# Designing a minibinder against a Rhodospirillales aldolase

The target is a protein from Rhodospirillales annotated as an aldolase, possibly just one domain of it.

Target sequence: MAADKTKSHTHEREHAHREEADFKRLARRNKLFGLWAAKELGYDGEAADAYARDVIYSDLDEPGEDDMFRKVTADFERHGKKVSRDTLMQKLAESMHKAEAEK

The site spans helical residues from E12 to K31 and from E46 to L60, plus the loop from D61 to G64. All structures and binding outcomes here come from computation, not measurement.

The starting design, and first lead, is a 90-residue helical minibinder: QDFERKRRRLFRKLYLLILAWEEFAEGDDEEERAKLREKAEEALEELRRFFRENGNREGPYYDDEEYRRVERKFRRVFYDDRRRRRRRRR

Structure prediction before any mutation:
């Protein structure tokens, strides 16, 4: 039926738009989280941007936050700093909230 | 399912790389921009391979709407000089 096919195409288009928006929010979250960590490590300007890119790269292969948290924790330790998982979770949640607001 | 999980992982990777380009702006040196473009090209080819291996040429997986959208965005972001020129002149 033509209505079913039209509905199917509209649903696929809407699904694709939602997925793209979801991935953009995720990438924005990771950027903001990385920039927060860079600031805590004393980076600014281009160095902060480079660090945030490295944080994004750490999350490419597996969904979830463990690879990012492992990287950031190790980087803090190399700078003589300690960060708890609770703090990382809080900053990630703040970053996600900001990413959702920027649509 | 395993197909949808792998599909989302590959799209996620590509979108993360596209945003890294868009958000970290023209201040990067050309070597870093080239590396990022290469990573994104590899991710796109991985996605193409996924659809070749897991769809058929006449099935819905070959005509994936999100793939067509992201491939168009990839070209705009990494290869469309007109879009880059307009942003720089603003």
């Amino acid at each position: 039926m033509a209505a079913d096919k039209t509905k199917s195409h509209t649903h696929e288009r809407e699904h694709a738009h939602r997925e793209e928006a979801d991935f953009k929010r995720l990438a924005r979250r990771n950027k903001l989280f990385g920039l927060w960590a860079a600031k805590e490590l004393g980076y600014d300007g281009e160095a902060a941007d480079a660090y945030a890119r490295d944080v994004i790269y750490s999350d490419l292969d597996e969904p979830g936050e463990d690879d990012m948290f492992r990287k950031v924790t190790a980087d803090f330790e190399r700078h003589g700093k300690k960060v708890s998982r609770d703090t990382l979770m809080q900053k990630l949640a703040e970053s996600m909230h900001k990413a959702e607001a920027e649509k | 399912q395993d197909f949808e999980r792998k599909r989302r992982r590959l799209f996620r990777k590509l979108y993360l790389l596209i945003l890294a380009w868009e958000e970290f702006a023209e201040g990067d040196d050309e070597e870093e921009r080239a590396k990022l473009r290469e990573k994104a090209e590899e991710a796109l080819e991985e996605l193409r391979r996924f659809f070749r291996e897991n769809g058929n040429r006449e099935g819905p997986y070959y005509d994936d709407e999100e793939y067509r959208r992201v491939e168009r965005k990839f070209r705009r972001v990494f290869y469309d000089d007109r879009r880059r020129r307009r942003r720089r002149r603003r």

Edits always refer to binder residues, and each round is made on the current lead and compared with it.

## Round 1: R12M+E23D

Predicted affinity for the R12M+E23D variant stays about the same. In helix 1, binder M12 still rests against target F23 and L26 but gives up arginine's salt bridge and backbone hydrogen bond to target D59. Binder D23 pairs with target K31 but no longer with R28. These polar links seem dispensable, unless new packing elsewhere offsets them. The lead is unchanged.

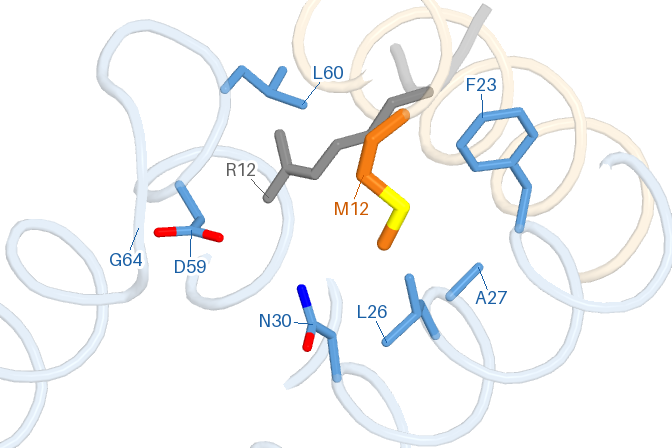
R12M near target F23, L26 and D59, with the old side chain in gray, the new one in orange and target residues in blue. These views use one predicted model apiece and draw its polar contacts as dashes; the discussion ignores those that don't recur across predictions.

## Round 2: R12D+E66R

R12D+E66R makes the predicted interaction much weaker, and the model cannot place the binder reliably. Aspartate at binder position 12 would face the like charge of target D59 and offer little to F23 and L26. That may be the cause, though the helix 3 edit near target E19 could contribute. Both are dropped.

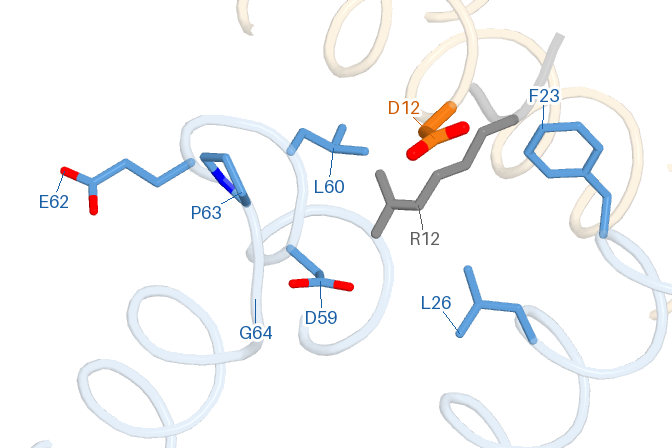
R12D with target F23, L26 and D59.

## Round 3: Y61V+D64Y

With Y61V+D64Y, predicted binding appears enhanced. Neither helix 3 position holds a steady target contact afterward, and before, binder D64 only grazed target E12. A few contacts elsewhere disappear, so the interface does not explain the gain. This variant becomes the current lead.

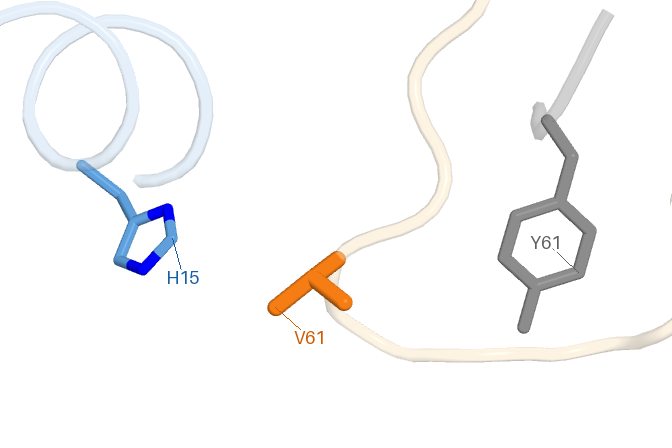
Y61V near target H15, with the old binder laid onto the new pose.

## Round 4: K13G+Y15F+L16F+F24H

Carrying K13G+Y15F+L16F+F24H, the modelled complex appears far less stable, with no dependable pose. In the lead, binder K13 pairs with target D61, binder Y15 lies on target E20 and F23, and binder L16 sits against target A27 and L60. Binder F24, in a loop, nestles among target K31, A52, R53 and I56. With all these disturbed, no single edit can be blamed, and none is kept.

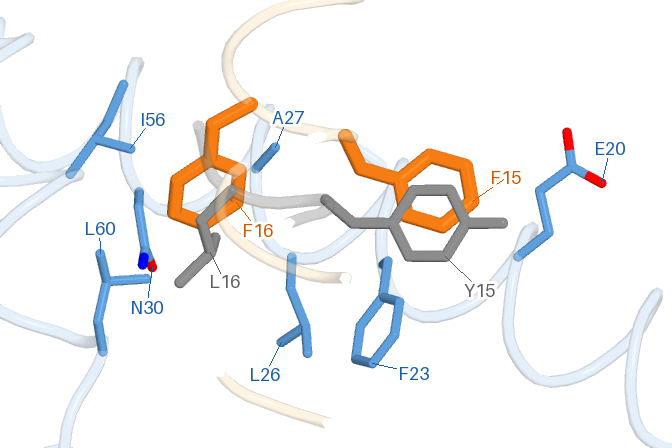
L16F and Y15F with target E20, F23, A27 and L60.

## Round 5: R7Y+L16F+L17S+G27L

Per the model, R7Y+L16F+L17S+G27L probably impairs recognition severely, and the binding mode is uncertain. The edits remove binder R7's salt bridge to target E19, change two leucines that cover target L60, and replace a loop glycine with no steady contact. L16F recurs here, hinting that a ring fits poorly beside target A27. The lead stands.

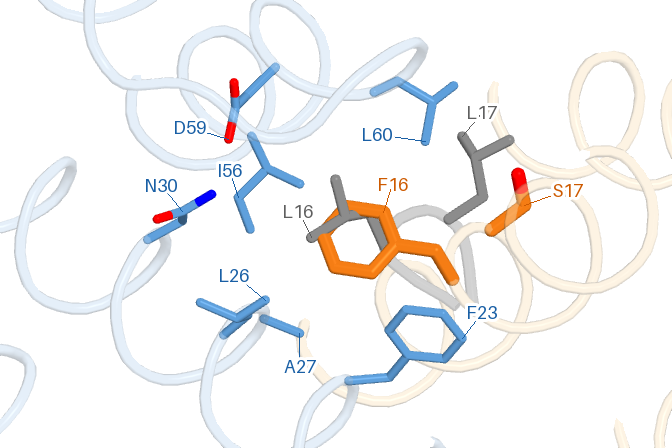
L16F and L17S with target A27, I56 and L60.

## Round 6: E23N+R69K

The E23N+R69K variant's predicted affinity probably sinks below the current lead's. Binder N23 trades a salt bridge with target K31 for a hydrogen bond, and its backbone bonds to target R53. Binder K69 preserves the salt bridge to target E20. These modest changes do not clearly account for the decline. Neither edit is kept.

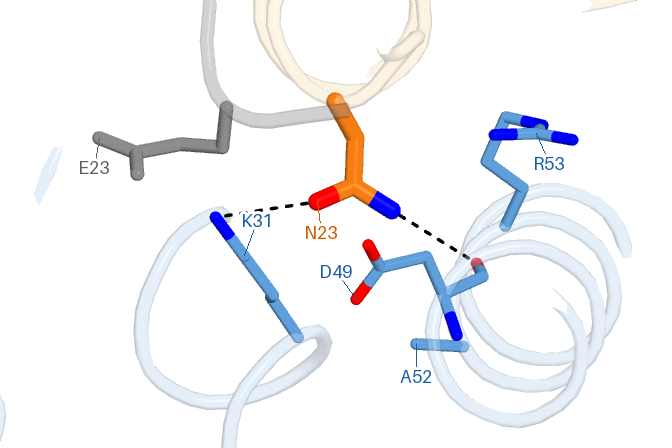
E23N with target K31 and R53.

## Round 7: L17F+R69E

Predicted affinity for the L17F+R69E variant goes down, and no trustworthy pose emerges. Binder position 69 previously paired with target E20, which a glutamate would be expected to repel. Phenylalanine may also fit less well than binder L17 against target L60. The lead is retained.

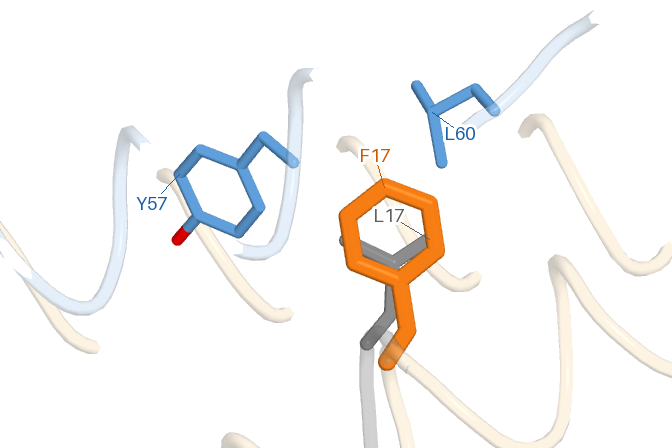
L17F with target Y57 and L60.

## Round 8: E66L+R69L

Relative to the current lead, E66L+R69L makes the predicted interaction much stronger. Binder E66 sat close to the like charge of target E19, whereas L66 lies across target A16, E19, E20 and F23. Binder L69 gives up the salt bridge to target E20 and covers A16, H17 and E20. Binder Y15 also gains a hydrogen bond to target E20.

The likely lesson is that an acidic helix still offers nonpolar surface, here an alanine and the carbon stems of glutamates. Covering it while removing a repulsion seems worth more than the salt bridge. Both edits enter the lead.

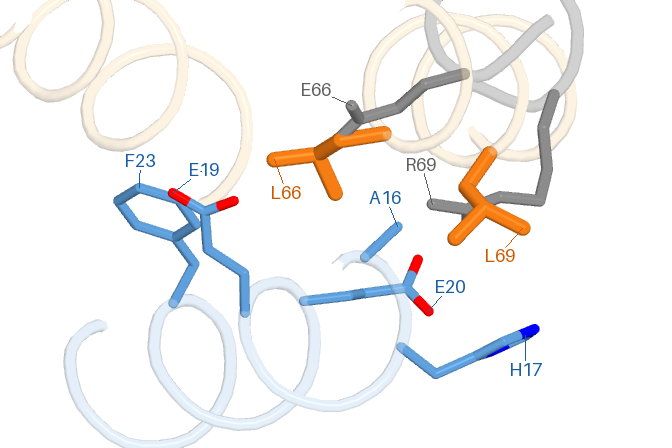
E66L and R69L with target A16, H17, E19, E20 and F23.

## Round 9: L36F+L66V

With L36F+L66V, predicted binding appears diminished. In helix 2, binder F36 keeps target Y57 and adds R53. Binder V66, however, touches only target A16, losing E19, E20 and F23, and binder Y15 loses its hydrogen bond. Valine is probably too short to span this patch. The edits are discarded.

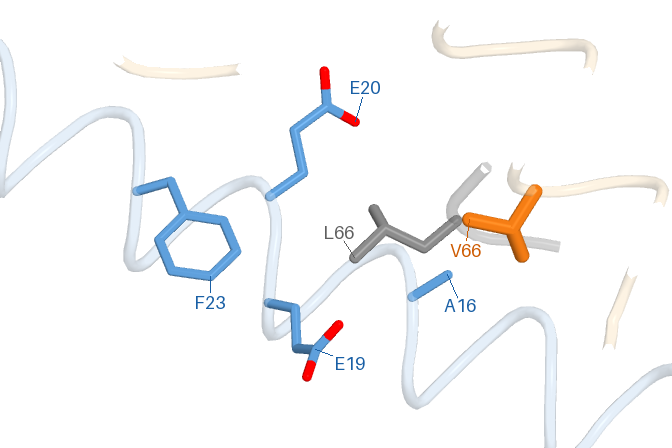
L66V with target A16, E19, E20 and F23.

## Round 10: F24Y+E32Q

Carrying F24Y+E32Q, the modelled complex appears much less stable. Binder Y24 retains target K31, D49 and R53 but loses A52, I56 and a backbone hydrogen bond to R53. Binder Q32 merely brushes target R53, where glutamate had no steady contact. The added hydroxyl may suit this partly nonpolar niche poorly, though the edits are not separated. The lead stays.

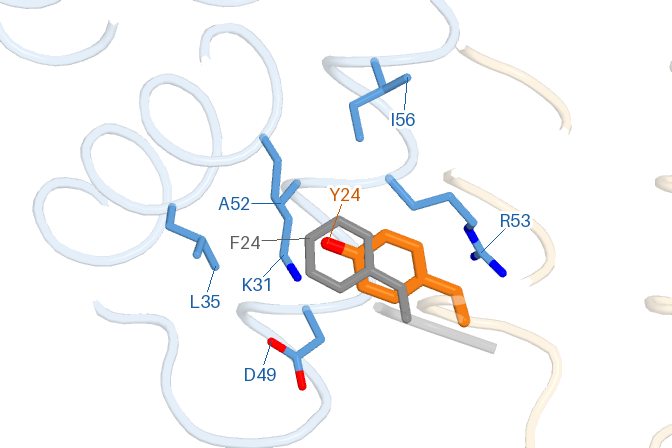
F24Y with target K31, D49, A52, R53 and I56.

## Round 11: R9Y+Y15E

Per the model, R9Y+Y15E probably impairs recognition. Binder Y9 lies along target L60 to P63 and hydrogen bonds to the backbone, where arginine hardly made contact. But binder E15 replaces a hydrogen bond to target E20 with a like-charge approach, and binder K13 loses its salt bridge to target D61. These costs plausibly outweigh the new contacts. Neither edit carries forward.

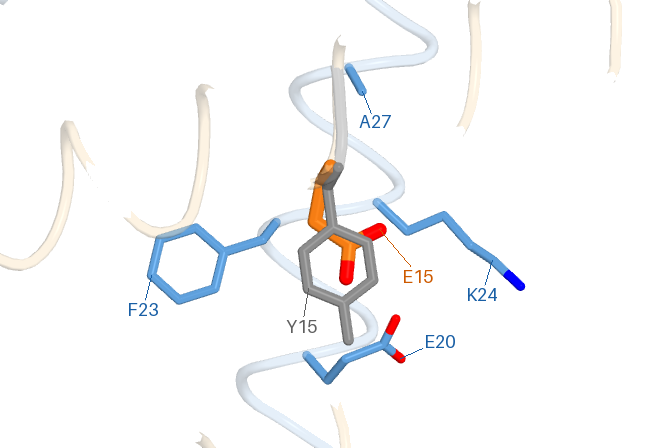
Y15E with target E20, F23 and K24.

## Round 12: R8L+Y15H+L16R+D28S

The R8L+Y15H+L16R+D28S variant's predicted affinity probably falls far below the current lead's, and its pose is unresolved. Binder L16 lay among target A27, N30, I56 and L60, a largely nonpolar setting likely to disfavor arginine. The other edits alter binder Y15, remove binder D28's salt bridge to target R53 and change a marginal contact with target F23. All are dropped.

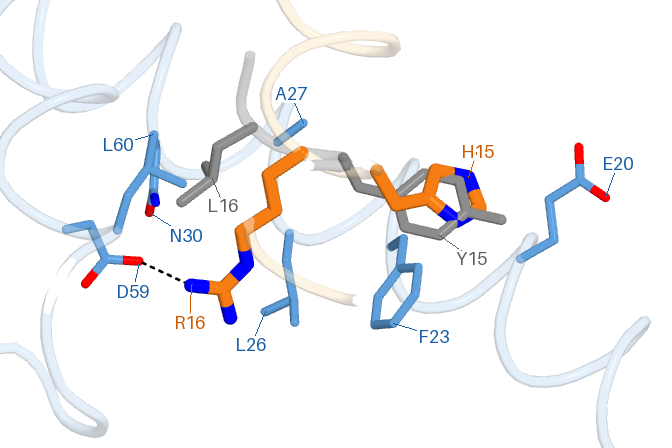
L16R and Y15H with target E20, F23, A27, N30 and L60.

## Round 13: R12W+E65I

Predicted affinity for the R12W+E65I variant drops sharply. Binder W12 keeps target F23 and L26 and reaches P63, but loses the D59 salt bridge. Binder I65 adds target A16 while shedding a salt bridge to R13 and a repulsion with E12. Methionine tolerated losing the D59 pairing, so tryptophan's bulk or the second edit is a likelier cause. Binder K13 and Y15 also lose their polar links. The lead is unchanged.

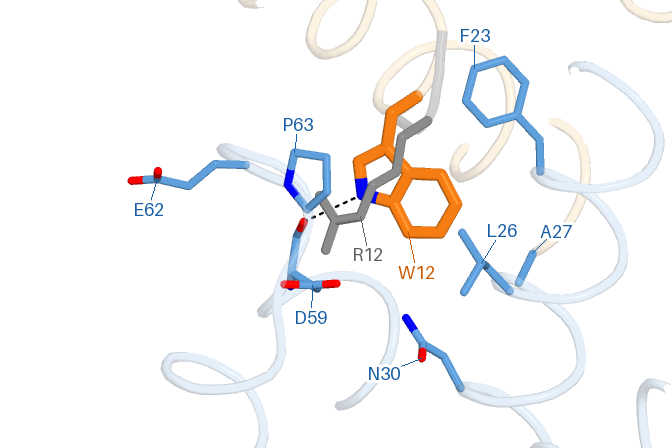
R12W with target F23, L26, D59 and P63.

## Round 14: E4R+L19Y+F24L+L69I

Relative to the current lead, E4R+L19Y+F24L+L69I makes the predicted interaction neither noticeably stronger nor weaker. Binder position 4 sheds a repulsion with target E19. Binder Y19 keeps target A27, R28 and K31, adding a hydrogen bond to K31. Binder L24 holds its predecessor's contacts except target I56, and binder I69 matches leucine's. These swaps seem tolerated, though gains and losses could cancel. They are not adopted.

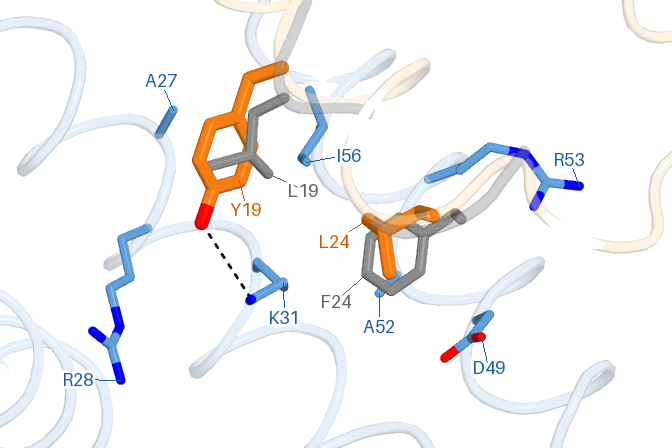
F24L and L19Y with target A27, R28, K31, A52 and R53.

## Round 15: K39E+L66V

With K39E+L66V, predicted binding appears greatly diminished, and the model settles on no reliable arrangement. Binder K39 only skimmed target Y57, while binder L66 covered target A16, E19, E20 and F23. A second decline with valine supports a need for leucine's reach, though the charge reversal may add to the loss. The lead holds.

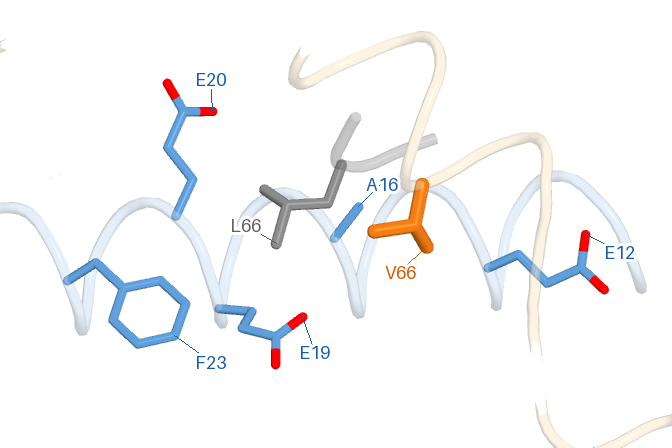
L66V with target A16, E19, E20 and F23.

## Round 16: L19F+A20L+E23L+Y62A

Carrying L19F+A20L+E23L+Y62A, the modelled complex appears more stable. Binder F19 keeps target A27, R28 and K31 and adds I56. Binder L20 reaches target R53, I56 and Y57, where alanine scarcely touched R53. Binder L23 exchanges the salt bridge to target K31 for packing against K31 and R53. Binder position 62 goes from no steady contact to grazing target A16. Broader nonpolar coverage probably drives the gain, although no edit is isolated. This variant becomes the lead.

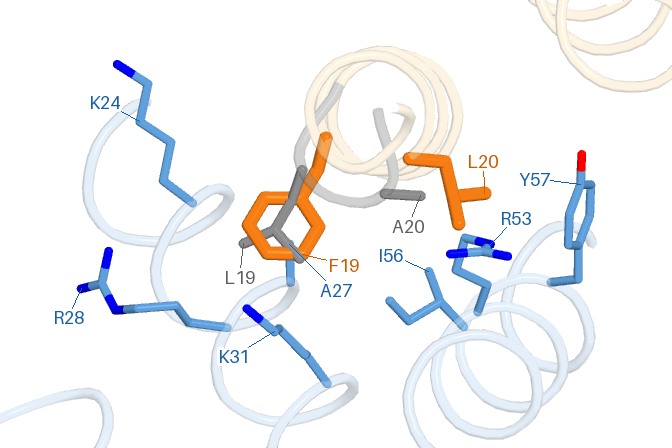
L19F and A20L with target A27, K31, R53, I56 and Y57.

## The resulting design

The best design combines L19F+A20L+E23L+Y61V+Y62A+D64Y+E66L+R69L. It is predicted to bind far better than the start, with a confidently modelled interface.

Final sequence: QDFERKRRRLFRKLYLLIFLWELFAEGDDEEERAKLREKAEEALEELRRFFRENGNREGPVADYELYRLVERKFRRVFYDDRRRRRRRRR

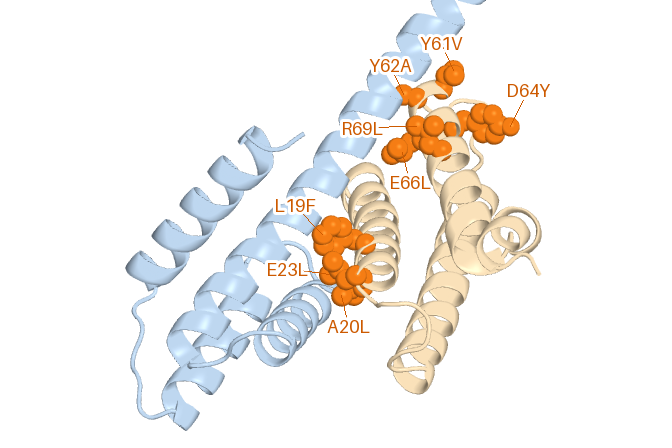
The whole final complex, with the target in pale blue, the binder in pale orange and side chains that differ from the start as orange spheres.

## What this target wants

The predictions favor nonpolar coverage of this highly charged site, with the caveat that every edit was tested alongside others. On helix 3, they favor leucine at binder position 66 and leucine or isoleucine at 69, over target A16 to E20. On helix 1, they favor binder F19, L20 and L23 against target A27, K31, R53, I56 and Y57, with binder L16 and L17 preserved over target L60.

Binder position 12 suits a long, flexible arginine or methionine beside target F23 and L26. Binder position 15 does best as tyrosine next to target E20, and 24 accepts phenylalanine or leucine. Binder R7 and K13 retain salt bridges to target E19 and D61.

The predictions argue against acidic side chains at binder positions 12, 15, 66 and 69, which face target carboxylates. They also disfavor tryptophan at 12, phenylalanine or arginine at 16, polar rings at 24 and shortening 66 to valine.